Student: The target is the HPr domain of multiphosphoryl transfer protein 2 from Escherichia coli. What is its binding site like?

Tutor: It is a mostly nonpolar patch on helices and neighboring loops, bordered by charged side chains. Every structure and effect we discuss is predicted, and none comes from measurement.

Student: Here is the target sequence: ALIVEFICELPNGVHARPASHVETLCNTFSSQIEWHNLRTDRKGNAKSALALIGTDTLAGDNCQLLISGADEQEAHQRLSQWLRDEFPHC

And here is the starting minibinder, 87 residues long: SNLEDKFKAAVAKLEKYAKSIKKEDPDIADAGLNFTKVVKKSDSKDEVKKAFKKTEKKLKKHPKSPPYRRAAALVELTHDLALEKLQ

How do they meet?

Tutor: Mainly through the binder's fourth helix, which lays A73, L74 and L77 across target H15, A16, A49, L50 and I53. Binder R69 rests on target L58, R70 pairs with target D56, and E76 hydrogen-bonds to target H15 and the A16 backbone. The first helix reaches target E23 and L50.

Student: The first trial is E to M at position 56 of the binder. What happens?

Tutor: E56, in the third helix, has no lasting contact with the target. The mutation is predicted to impair binding, so the starting design remains the parent. Methionine makes no steady contact either, while binder E76 loses its hold on target A16. Removing a helix's surface charge may have indirect costs.

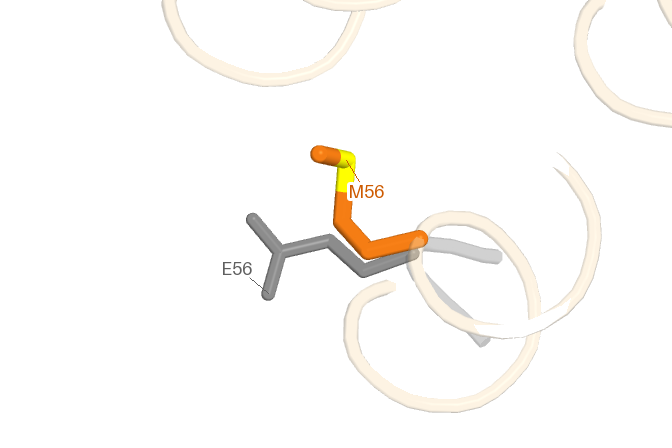
E to M at position 56, with the old side chain gray and the new one orange; target residues, blue in close-ups, are too distant to appear here. These views use one predicted model apiece and draw its polar contacts as dashes; the text follows the consensus of the predictions, so the two can differ.

Student: What about K to E at position 49 with F to Y at position 52?

Tutor: Both are third-helix residues that don't engage the target. Predicted affinity is about the same, and the parent stays. The replacements also sit off the interface. Binder E76 settles against target H15, perhaps offsetting the contacts that R69 and R70 lose with target L58 and G54.

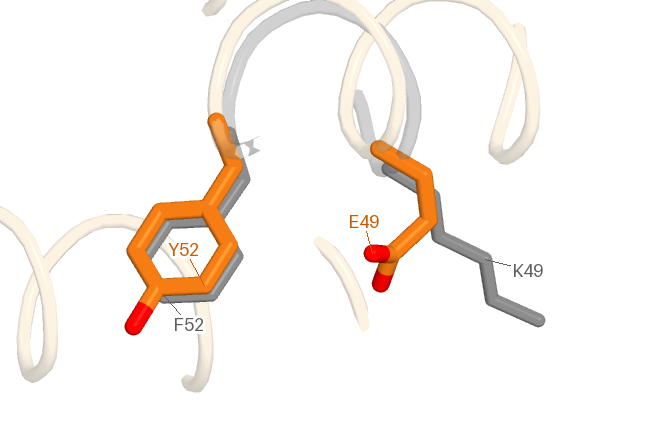
K to E at position 49 and F to Y at position 52, with no target residue nearby.

Student: And K to I at position 45?

Tutor: K45 is another third-helix residue without a target partner. The calculation is essentially indifferent, so the mutation is dropped. Isoleucine finds no partner either. Binder A10 gains contact with target L50, while R69 and R70 slip off target L58 and G54.

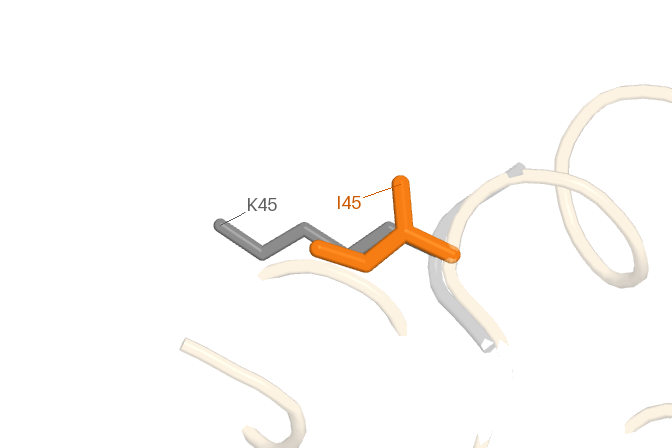
K to I at position 45, with no target residue in range.

Student: How does V to I at position 38 fare?

Tutor: V38, in the second helix, has no stable target contact. Predicted binding hardly changes, and the parent is retained. Isoleucine is a conservative replacement that stays off the target, which probably explains this, although binder E76 loses its hydrogen bond to target A16.

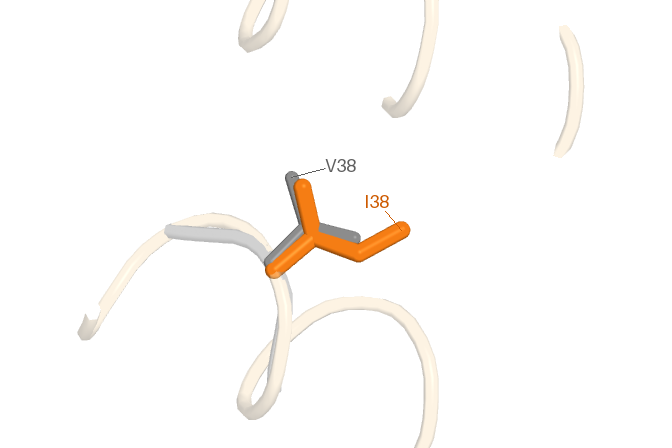
V to I at position 38, with no target residue close enough to draw.

Student: What does K to Y at position 13 do?

Tutor: K13, in the first helix, lies against target L50. The mutation is predicted to boost binding, and this design becomes the parent. Tyrosine keeps that contact and binder A10 joins in, although R70 leaves target G54 and E76 loses its bond to target A16. A broad aromatic ring plausibly covers the leucine better than a flexible, charged lysine.

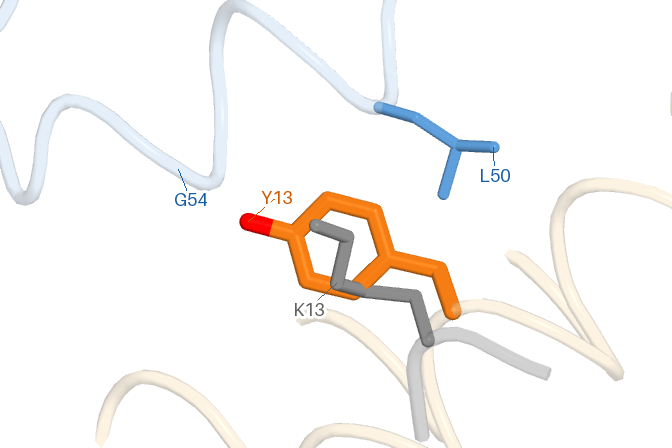
K to Y at position 13, beside target L50 and G54.

Student: Next is K to N at position 6.

Tutor: K6, also in the first helix, forms a salt bridge with target E23. Predicted affinity is lower, so lysine stays. Asparagine makes no steady target contact, presumably because it is shorter and has no charge to attract the glutamate.

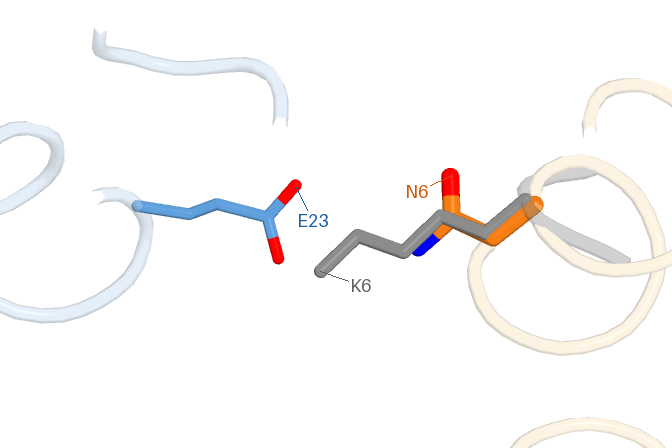
K to N at position 6, with target E23.

Student: What about R to T at position 70 together with E to M at position 76?

Tutor: In the fourth helix, R70 bridges to target D56 while lying near the like-charged target R42. E76 hydrogen-bonds to target H15 and rests on A16. The pair is strongly disfavored by the calculation and is discarded. No reliable bound arrangement emerges, so there are no new contacts to read. Removing polar anchors is a likely cause, but neither mutation can be singled out.

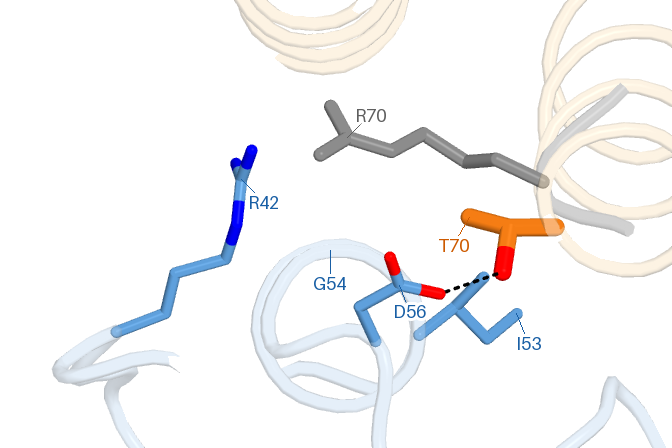
R to T at position 70, with target R42, I53, G54 and D56.

Student: And S to A at position 65?

Tutor: S65 sits in a loop ahead of the fourth helix, without a target partner. The mutation is predicted to improve binding and is carried forward. Alanine has no partner either, but binder E76 regains its hydrogen bond to the backbone of target A16. The loop may position the helix better, though the contacts alone don't establish why.

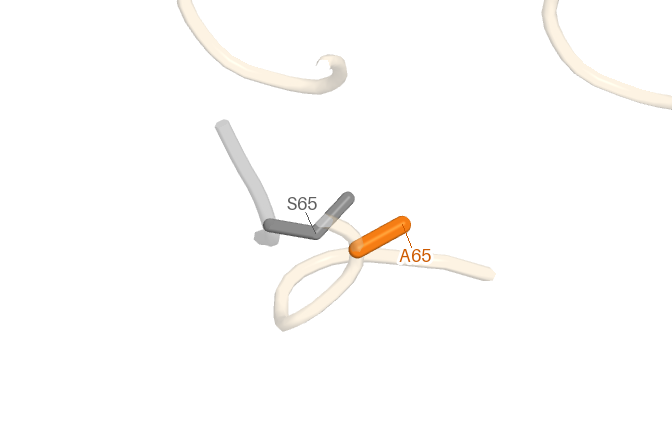
S to A at position 65, with no target residue nearby.

Student: How about A to K at position 9?

Tutor: A9, in the first helix, only grazes target L50. Predicted affinity stays roughly level, so the parent stands. Lysine also just brushes the leucine, and its charge can probably remain in water.

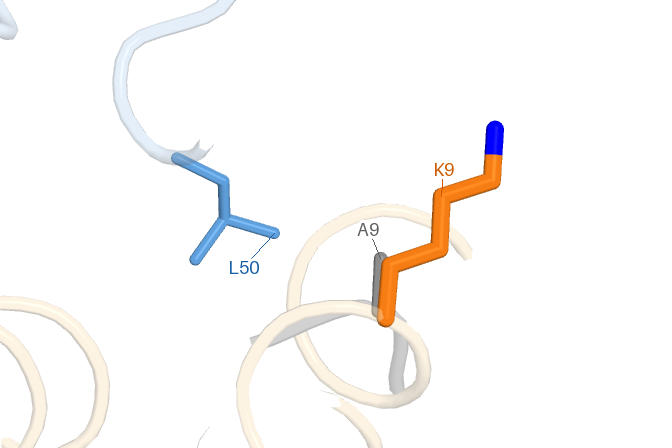
A to K at position 9, near target L50.

Student: What comes of S to D at position 44?

Tutor: S44 is a loop residue outside the interface. The calculation shows no real preference, and serine is kept. Aspartate doesn't engage the target, which may be why its charge is tolerated. Binder E76 loses its bond to target A16 at no evident cost.

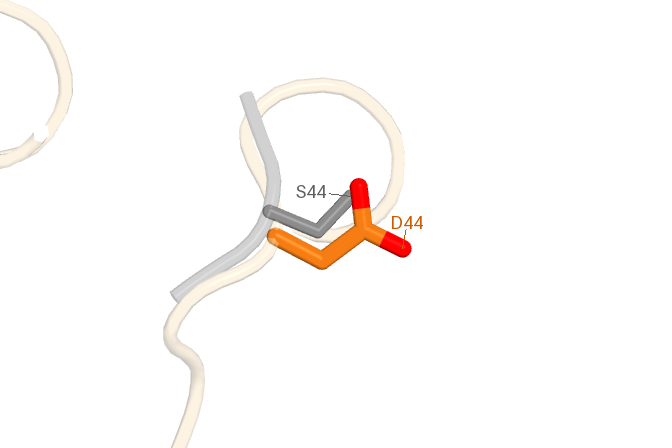
S to D at position 44, with no target residue in range.

Student: What about R to H at position 69 with A to L at position 72?

Tutor: Both are in the fourth helix. In the parent, R69 only skims target N12 and L58, and A72 has no steady contact. The pair is slightly favored by the calculation and gives the new parent. Histidine nestles against target L58, L72 stays off the target, and E76 loses its contacts with target A16. Closer packing at the interface or a steadier helix might help, but this trial can't separate the mutations.

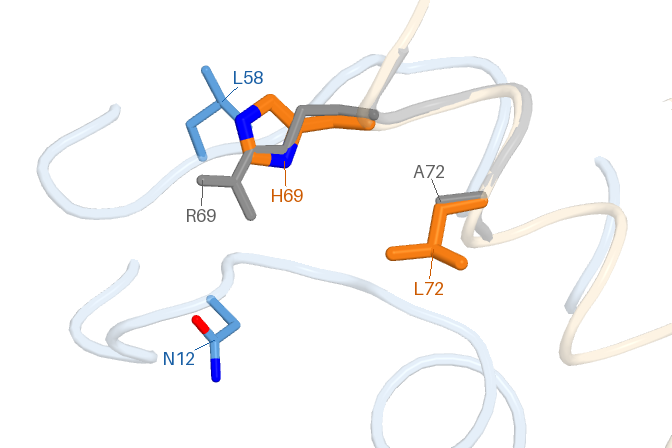
R to H at position 69 and A to L at position 72, with target N12 and L58.

Student: Then what does H to N at position 69 do?

Tutor: H69 starts against target L58. Predicted binding is about unchanged, so histidine stays. Asparagine keeps that contact, while binder R70 loses a contact with target G54 that is present again in this parent. The ring itself seems unnecessary.

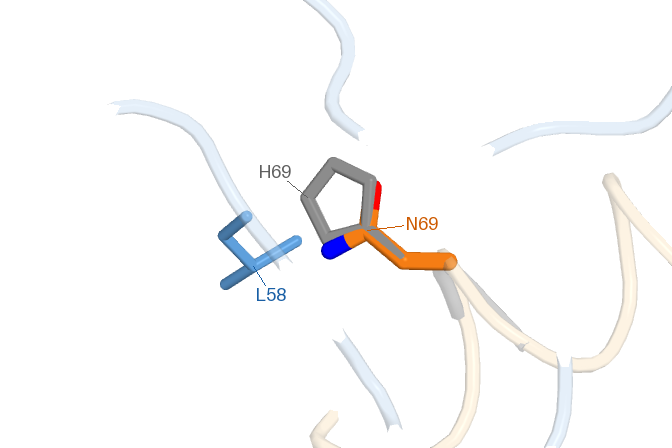
H to N at position 69, beside target L58.

Student: And Y to E at position 13 with P to A at position 63?

Tutor: Y13 covers target L50, while P63 is in a loop with no target partner. Together the mutations are predicted to diminish binding slightly, and neither is kept. Glutamate still touches target L50, and A63 stays clear. Binder A10 and R70 lose target L50 and G54, respectively, though E76 regains its bond to target A16. A charged side chain probably suits the leucine less well, but losing proline could also matter.

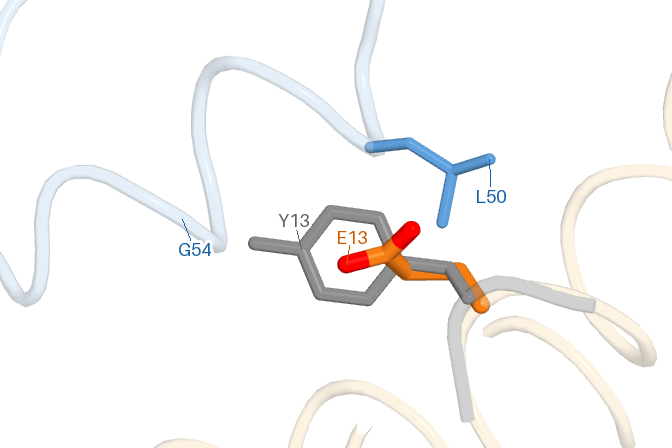
Y to E at position 13, with target L50 and G54.

Student: What happens with L to V at position 77?

Tutor: L77, in the fourth helix, fits among target A16, A49, L50 and I53. Predicted affinity is lower, so leucine stays. Valine no longer reaches A49 but keeps the others. Binder K6 loses its salt bridge and R70 leaves target G54, while H69 gains a hydrogen bond to target H15 and E76 returns to target A16. Valine, shorter and less suited to helices, likely fills this patch poorly.

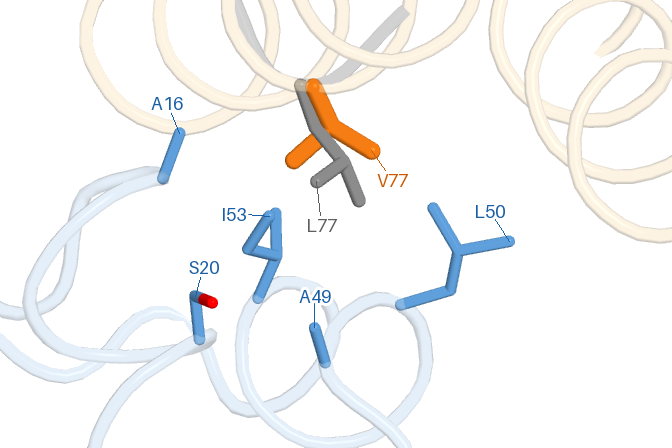
L to V at position 77, with target A16, S20, A49, L50 and I53.

Student: Which design comes out best overall?

Tutor: The one combining K to Y at position 13, S to A at position 65, R to H at position 69 and A to L at position 72. Its interface is confidently modelled, and its predicted affinity is far higher than the starting design's.

Its sequence is: SNLEDKFKAAVAYLEKYAKSIKKEDPDIADAGLNFTKVVKKSDSKDEVKKAFKKTEKKLKKHPKAPPYHRALALVELTHDLALEKLQ

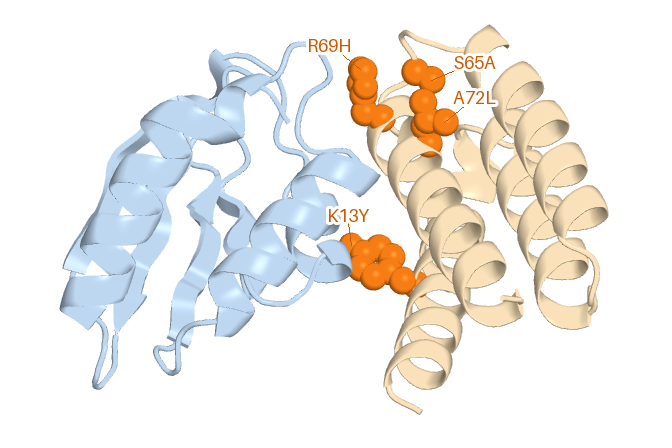
The final complex, with the target pale blue, the binder pale orange and side chains that differ from the start as orange spheres.

Student: So what does this target want from a binder?

Tutor: The predictions favor a nonpolar center: binder A73, L74 and a full-length leucine at 77 around target I53, with A10 and an aromatic residue at 13 over target L50. At the rim they favor a positive side chain at 6 for target E23, and the best design keeps R70 paired with target D56. Histidine or asparagine at 69 serves against target L58, and alanine at 65 appears to help indirectly.

They argue against shortening 77, removing the charge at 6, putting methionine at 56 and, more tentatively, placing a charge at 13. Above all, they disfavor replacing R70 and E76 together with uncharged residues, even though E76 has no steady target contact in the final model.